# Substitutions in an antibody against male specific serum polypeptide beta 2

The surface this antibody covers on male specific serum polypeptide beta 2, a protein from tephritid fruit flies, is built mainly from two stretches of chain. One runs from a helix through a loop into another helix, mixing acidic side chains with valine, leucine and alanine. The other, alongside it, is a short loop leading into a proline at the start of a helix.

Target sequence: MKYFIVILAAVVLAQAADDDYKLKTPEEFNAMARECHREFPFSKELQNQEDNLDFSDDETVRKYEVCFYRKLGILDADNNFNGDRLVKQFEAVLDVEGIEQKVNNCVDKNEQGRPVDEYVSRIQRCIDKTDIAPNLLKVIGKL

Starting antibody Fv: VH: QVQLVQSGAEVKKPGASVKVSCKAFGYTFTSYAIHWVRQAPGQGLEWVGWIDPDSGDTNYAQKFQGRVTMTRDTSISTAYMELSRLRSDDTAVYYCARPLSRGPRLRIWGQGTMVTVSS VL: DIQMTQSPSSVSASVGDRVTIACRASESIEYLLNWYQQRPGKAPQLLIYAASILASGVPSRFSGSGSGTDFTLTINSLQPEDFATYYCQQDYSTRVTFGGGTKLEIK

Predicted structure:
């Protein structure tokens, strides 16, 4: 009985202690962006829209964004968008005022059950209205 | 536009206390931590601690635990650092500083407050 | 707390020189390392964050590298305005620690 109690206590403490999210380095962040652009290539027009943060609604852009946030570990297999992980990741690689508030103002729980690419695109378009977006482009070598 | 303005220089005797103020301008005071960092003449930077102006929660460097108290008054957007039982080696410039987010990457610095402790 | 060790404590150099400053953490801080520049009589200013990313307005002659425990700051083609003391600072822990500083002086 003591043996089983000790094992259960150790397992519970381990599970209660983690979000084991590993922050991606600036190099990994950039590499993931390149991989997703390779999988979902942008036309010249879409590259120009990205450089100007002025996207029209486009299926290729939405697929790229889903690819990117999955690689980053922000969008999980059940299509939950982890705002807390996104805040931590952006704070590590960006020097932007008020990242937590800006991200939290944009992230929702998809209560209307929209397709994952529409859900992620809604979040990204909201983030695009903040100074997070141009600073993110600088980190990934676009600006 | 965004700035931190500190109270003026202080001269104190050993055993006294000093209270330095840091008034915030141009932003929502309760949205960002205020860090305190000191620098003795000719020496390096030494972190003293931080306060969350919204909650009043604090975190102090072990060296200062028991001698430092950080407070704030949200009605006038001002943070305070009080250091007690002063000694001559507390002579330093004391800075307040603020990050751009909740991380401790300090972007906005006050002008510094010279505190001199001499007999 | 995580201890940060800088070397050298001072360096003398001429305008146009390449200067390298080292910072070592007592345990892994991944890449969460900042560099500050402090000119005489002024408050510190953020120079580099995340080990290698230049803060806004910082000239490209500055660069940073490293991960884990060993980090470097490099200044290519030293300019007169670069005379300052440089500090590393880890932001891996919410309990901030700074390196001891490296004073850069003109010959």
């Amino acid at each position: 009985m003591k043996y089983f109690i000790v094992i259960l206590a150790a397992v519970v403490l381990a599970q209660a202690a983690d979000d084991d999210y590993k922050l991606k380095t600036p190099e990994e962040f950039n590499a993931m962006a390149r991989e997703c652009h390779r999988e979902f290539p942008f036309s010249k027009e879409l590259q120009n829209q990205e450089d100007n943060l002025d996207f029209s609604d486009d299926e290729t852009v939405r697929k790229y964004e889903v690819c990117f946030y999955r690689k980053l570990g922000i969008l999980d297999a059940d299509n939950n968008f982890n705002g807390d992980r996104l805040v931590k990741q952006f704070e590590a690689v960006l020097d932007v005022e008020g990242i937590e508030q800006k991200v939290n103002n944009c992230v929702d729980k998809n209560e209307q059950g929209r397709p994952v690419d529409e859900y992620v695109s809604r979040i990204q378009r909201c983030i695009d209205k903040t100074d997070i977006a141009p600073n993110l482009l600088k980190v990934i070598g676009k600006l | 536009q965004v700035q931190l303005v500190q109270s003026g220089a202080e001269v104190k005797k050993p055993g006294a206390s000093v209270k330095v103020s840091c008034k915030a301008f141009g932003y929502t005071f309760t949205s960002y931590a205020i860090h305190w960092v000191r620098q003795a003449p000719g020496q390096g930077l030494e972190w003293v601690g931080w306060i969350d102006p919204d909650s009043g929660d604090t975190n102090y460097a072990q060296k200062f635990q028991g001698r430092v108290t950080m407070t704030r008054d949200t009605s006038i957007s001002t943070a305070y650092m009080e250091l007690s039982r002063l000694r001559s080696d507390d002579t330093a410039v004391y800075y307040c500083a603020r990050p751009l987010s909740r991380g401790p990457r300090l972007r906005i610095w006050g002008q510094g407050t010279m505190v001199t402790v001499s007999s | 707390d995580i201890q940060m060790t800088q070397s050298p404590s001072s360096v003398s150099a001429s305008v146009g020189d390449r200067v390298t400053i080292a910072c070592r953490a007592s345990e892994s801080i991944e890449y969460l390392l900042n560099w500050y520049q402090q000119r005489p009589g002024k408050a510190p200013q953020l120079l580099i964050y995340a080990a290698s990313i230049l803060a806004s307005g910082v000239p490209s002659r500055f660069s940073g590298s490293g991960s884990g425990t060993d980090f470097t700051l490099t200044i290519n083609s030293l300019q007169p305005e670069d005379f300052a003391t440089y500090y590393c600072q880890q932001d891996y822990s919410t309990r901030v620690t700074f390196g001891g500083g490296t004073k850069l002086e003109i010959k």

The prefixes H: and L: mark the binder's heavy and light chains, and residues without a prefix belong to the target. Numbering is sequential along each chain and follows no antibody scheme. All structures and outcomes here are computed predictions, and none has been tested at the bench.

## Step 1: L:I53F

If we introduce L:I53F, we see looser predicted binding than in the starting design. L:I53, in CDR-L2, rests against the nonpolar side chains of P26 and V93. With phenylalanine there, the complex cannot be modelled reliably, so the new contacts are unknown. A rigid ring may be too bulky for this spot. We keep isoleucine.

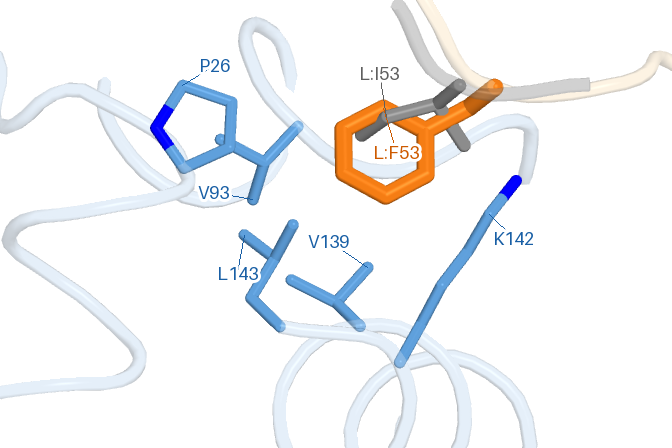
L:I53F near P26, V93 and V139, with the old side chain in gray, the new one in orange and target residues in blue. In every panel, a dashed line is a polar contact in that particular model; the text counts only contacts that most of the models share.

## Step 2: L:I53R

For L:I53R, predicted affinity declines from the best design so far, which is still the starting one. Again no dependable binding arrangement emerges. Arginine and phenylalanine differ chemically but are both larger than isoleucine, suggesting that P26 and V93 suit a compact aliphatic partner.

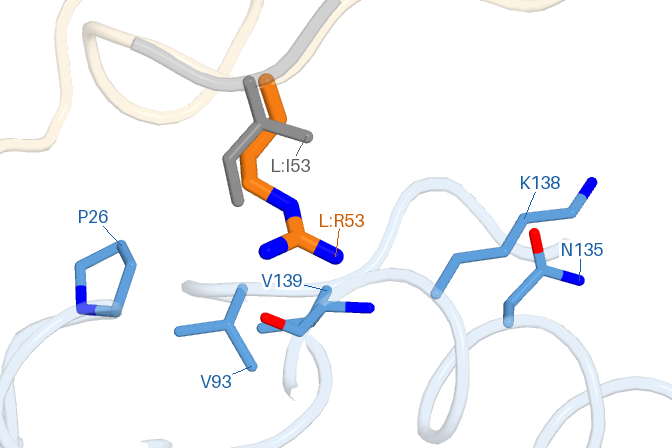
L:I53R laid onto the earlier design's pose, near P26, V93 and K138.

## Step 3: L:A50Y

After L:A50Y, modelled binding deteriorates. L:A50, also in CDR-L2, only grazes P26 and A92, and the tyrosine variant cannot be placed with confidence. A light contact need not mean spare room: the gap may be too narrow for a ring. Alanine stays.

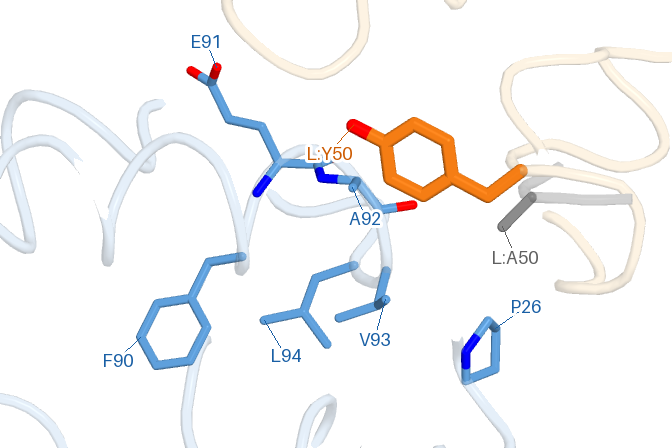
L:A50Y overlaid on the earlier design's pose, beside P26, A92 and V93.

## Step 4: L:Y31W

The binder carrying L:Y31W underperforms the best design so far in predicted binding. L:Y31, in CDR-L1, lies against K24, T25, P26 and A92 and hydrogen-bonds to the K24 backbone. The tryptophan variant yields no trustworthy structure; perhaps its double ring fits less well between the two target stretches. We retain the starting design.

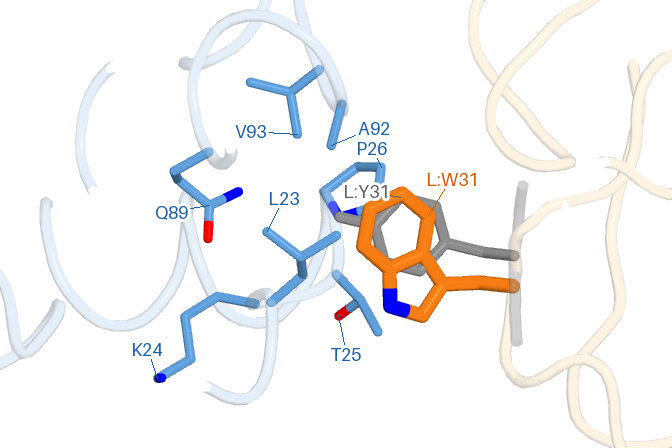
L:Y31W with K24, T25, P26 and A92.

## Step 5: H:S101T

For H:S101T, the predicted binding outlook is strongly positive. This CDR-H3 position touches E91 with either side chain, but the antibody shifts on the target. H:R102 gains a salt bridge to E91 and packing against E100, and H:R105 gains a salt bridge to D95, while L:Y31 loses its contact with P26.

Threonine keeps serine's hydroxyl and adds a methyl branch close to the backbone. That branch plausibly steadies the loop in a shape that presents its arginines to the acidic surface. H:S101T is carried forward.

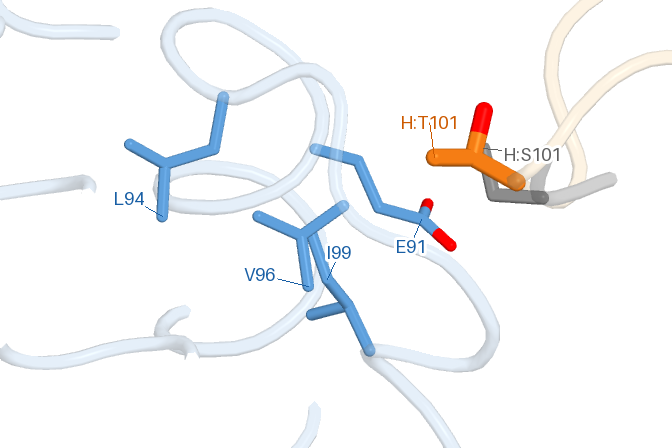
H:S101T near E91, L94 and V96, with the old binder laid onto the new pose.

## Step 6: H:D52N

If we introduce H:D52N, we see much looser predicted binding. H:D52, in CDR-H2, has no persistent contact with the target, and replacing its carboxylate with a neutral amide leaves the binding arrangement uncertain. The contacts do not explain this result. Aspartate stays.

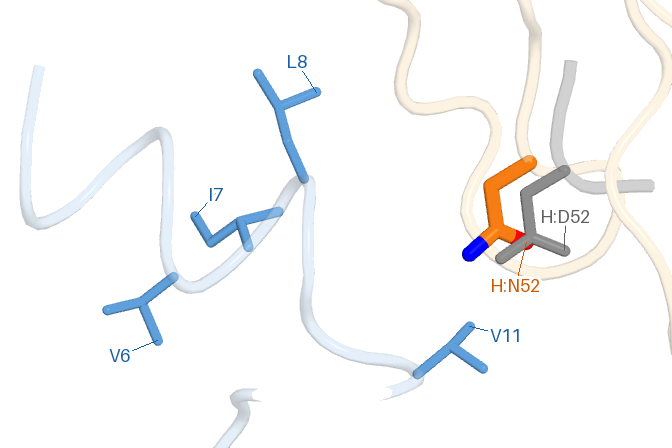
H:D52N with target residues V6, I7, L8 and V11.

## Step 7: H:T101Y

For H:T101Y, computed affinity falls far below that of the best design so far. Threonine sits against E91, whereas the tyrosine variant has no reliable placement. Among the three side chains compared here, threonine leads, which suggests room for a small branch but not for an aromatic ring. We keep H:T101.

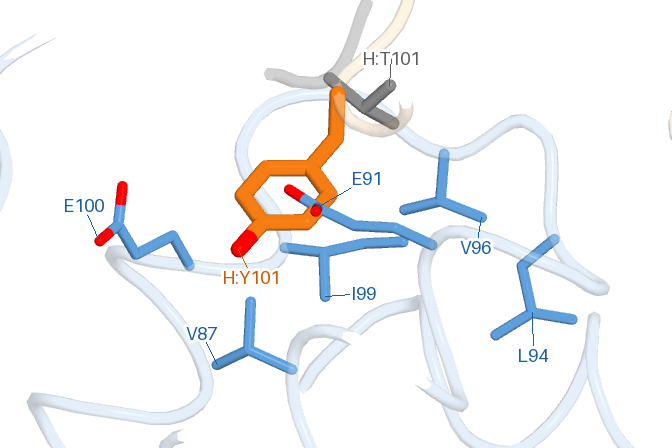
H:T101Y superimposed on the earlier design's pose, near V87, E91, I99 and E100.

## Step 8: H:N59Q, L:Y31W and L:T94L

After H:N59Q, L:Y31W and L:T94L together, predicted binding weakens. Neither H:N59 nor H:Q59, in CDR-H2, holds a steady target contact. In CDR-L3, L:T94 only brushes F4, while L:L94 packs against Y3.

In the best design so far, L:Y31 touches L23, K24, T25, A92 and V93. Tryptophan reaches P26 but gives up V93 and K24, including the backbone hydrogen bond. Neighbouring L:L32 loses L23 and A92, and the salt bridge from H:R105 to D95 disappears. Step 4 makes tryptophan a likely contributor, though the other two substitutions are not tested separately. None is kept.

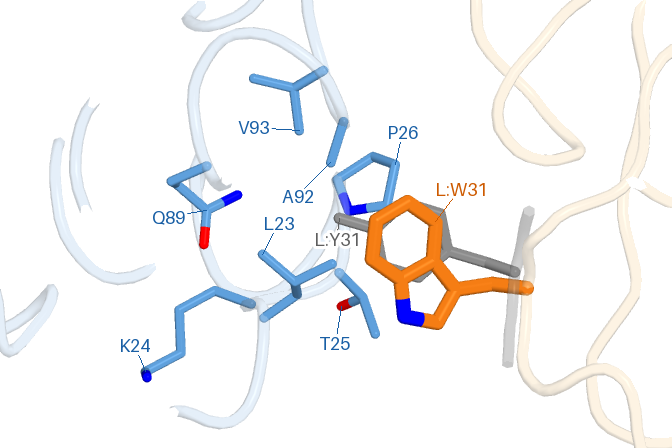
L:Y31W among L23, K24, T25, P26, A92 and V93.

## Step 9: H:Y32D

The binder carrying H:Y32D is predicted to bind far more weakly than the best design so far. H:Y32, in CDR-H1, leans on E97 and hydrogen-bonds to the G98 backbone. No convincing complex is found for the aspartate variant. It would put a negative charge near E97, so repulsion is a reasonable inference. The substitution is dropped.

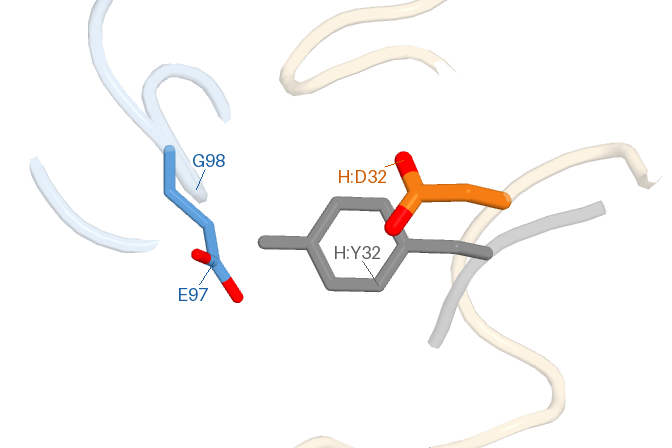
H:Y32D beside E97 and G98.

## Step 10: H:G103R

For H:G103R, the computed binding outlook is positive. Glycine at this CDR-H3 position makes no lasting target contact, but arginine packs against E91, and H:R105 gains packing against D95. The new arginine has no modelled salt bridge of its own. Its long side chain probably helps by covering more surface, with a charge that suits the acidic surroundings. H:G103R joins H:S101T in the best design so far.

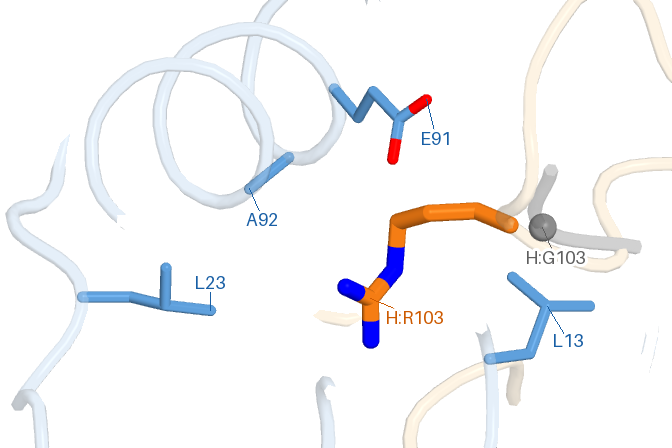
H:G103R with E91, A92 and L23.

## Step 11: L:Y49F

If we introduce L:Y49F, predicted binding holds about steady. The framework residue L:Y49 lies against V93, L94 and D95 and hydrogen-bonds to the D95 backbone. Phenylalanine loses that bond but preserves the packing, so the ring appears to matter more than the hydroxyl. An interface hydrogen bond can add little when both partners could otherwise bond to water. With no gain, tyrosine stays.

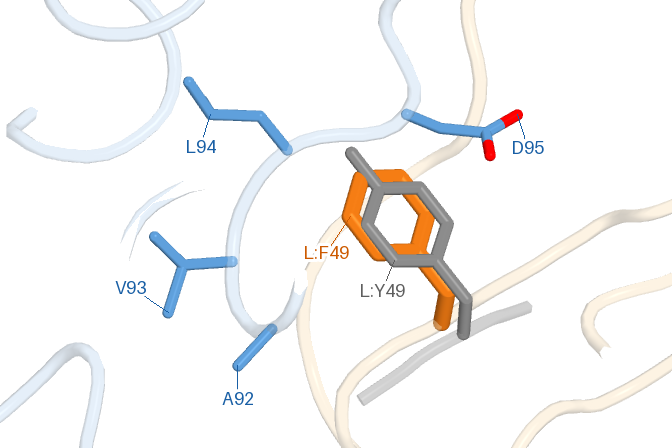
L:Y49F alongside V93, L94 and D95.

## Step 12: H:R98W, H:R105Y and L:Y31S

For H:R98W, H:R105Y and L:Y31S combined, predicted affinity declines steeply. Beforehand, H:R98 forms a salt bridge with E97, and H:R105 pairs with D95 while hydrogen-bonding to the backbone of E91, A92 and L94. L:Y31 spans both target stretches.

The variant's contacts cannot be established. Aromatic rings cannot supply the charge of these CDR-H3 arginines, and serine cannot cover the area of a tyrosine. Any of these losses could matter, and this step cannot separate them. All three substitutions are set aside.

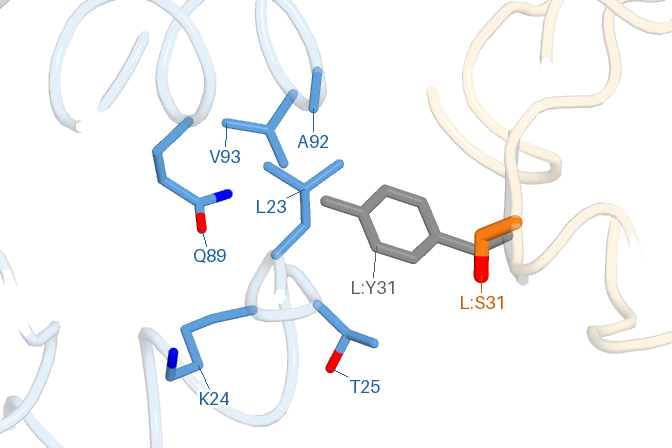
L:Y31S laid onto the earlier design's pose, near L23, K24, T25 and A92.

## Step 13: H:Y32G, H:D57E and L:Y31F

After H:Y32G, H:D57E and L:Y31F, modelled binding improves. H:G32 gives up the tyrosine's contacts with E97 and G98, and neither H:D57 nor H:E57, in CDR-H2, steadily touches the target. L:F31 loses the K24 hydrogen bond and the V93 contact, but keeps packing against L23, K24, T25 and A92 and adds P26. Elsewhere, L:S52 gains a hydrogen bond to E27.

The light chain may be seated better, but no single substitution can take the credit. Since H:Y32 can be spared in this combination, the drop in step 9 may owe more to adding an acid than to removing a ring. All three are carried forward.

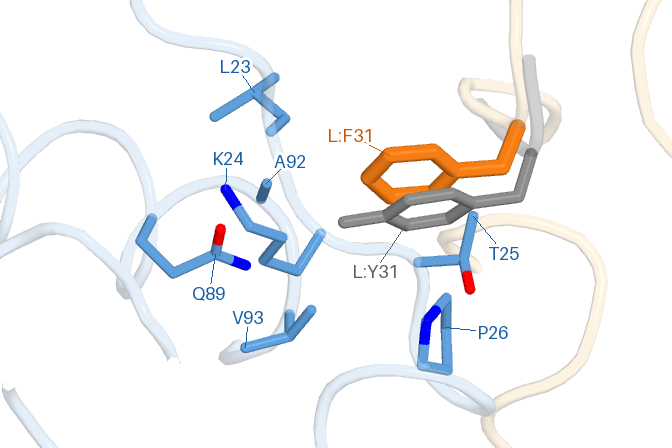
L:Y31F with L23, K24, T25, P26 and A92.

## Step 14: H:E57D

The binder carrying H:E57D roughly matches the best design so far in predicted binding. Neither acid makes a stable target contact. This reversal suggests that the gain in step 13 comes from H:Y32G, L:Y31F or both. H:E57 stays.

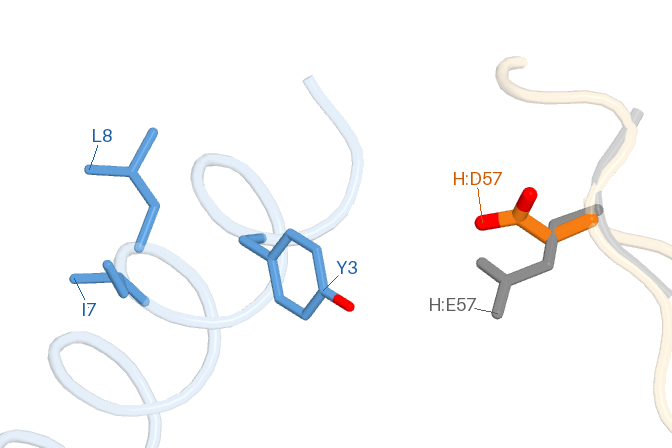
H:E57D with target residues Y3, I7 and L8.

## The final design

The best design overall is the variant from step 13, carrying H:Y32G, H:D57E, H:S101T, H:G103R and L:Y31F. It ranks far above the start in predicted binding, and its interface is modelled with confidence.

Final sequence: VH: QVQLVQSGAEVKKPGASVKVSCKAFGYTFTSGAIHWVRQAPGQGLEWVGWIDPDSGETNYAQKFQGRVTMTRDTSISTAYMELSRLRSDDTAVYYCARPLTRRPRLRIWGQGTMVTVSS VL: DIQMTQSPSSVSASVGDRVTIACRASESIEFLLNWYQQRPGKAPQLLIYAASILASGVPSRFSGSGSGTDFTLTINSLQPEDFATYYCQQDYSTRVTFGGGTKLEIK

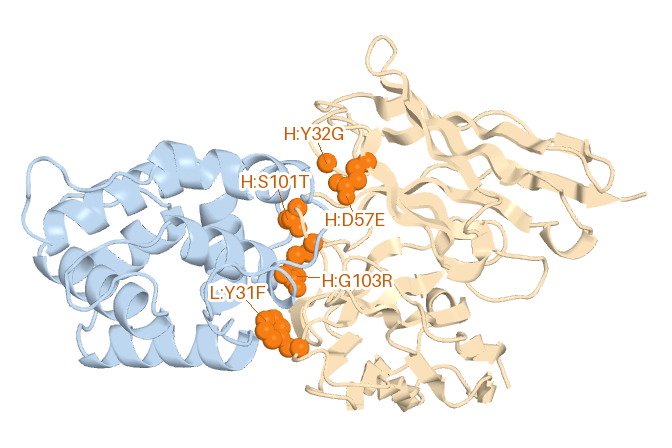
The whole final complex, with the target in pale blue, the binder in pale orange and the side chains that differ from the start as orange spheres.

## What this target wants from a binder

The predictions favor a positively charged CDR-H3 over the acidic stretch. H:R98 pairs with E97, H:R102 with E91 and E100, and H:R105 and H:R107 with D95, while H:R103 rests against E91. The loop also holds the target's backbone, through H:R105 and through H:L100, which lies along D95 to E97 and hydrogen-bonds to G98. At H:101, the small, branched threonine is preferred to serine or tyrosine.

On the light chain, they favor nonpolar contacts of moderate size: a single aromatic ring at L:31 and L:49, isoleucine at L:53 against P26 and V93, and a small residue at L:50. The hydroxyls on those rings appear dispensable, while L:S52 supplies a polar contact to E27.

They disfavor bulky replacements at L:50, L:53 and H:101, tryptophan at L:31, aspartate at H:32, and removing H:R98, H:R105 and the L:31 ring together. They also favor keeping H:D52, which shows that a residue without steady target contacts is not necessarily free to change.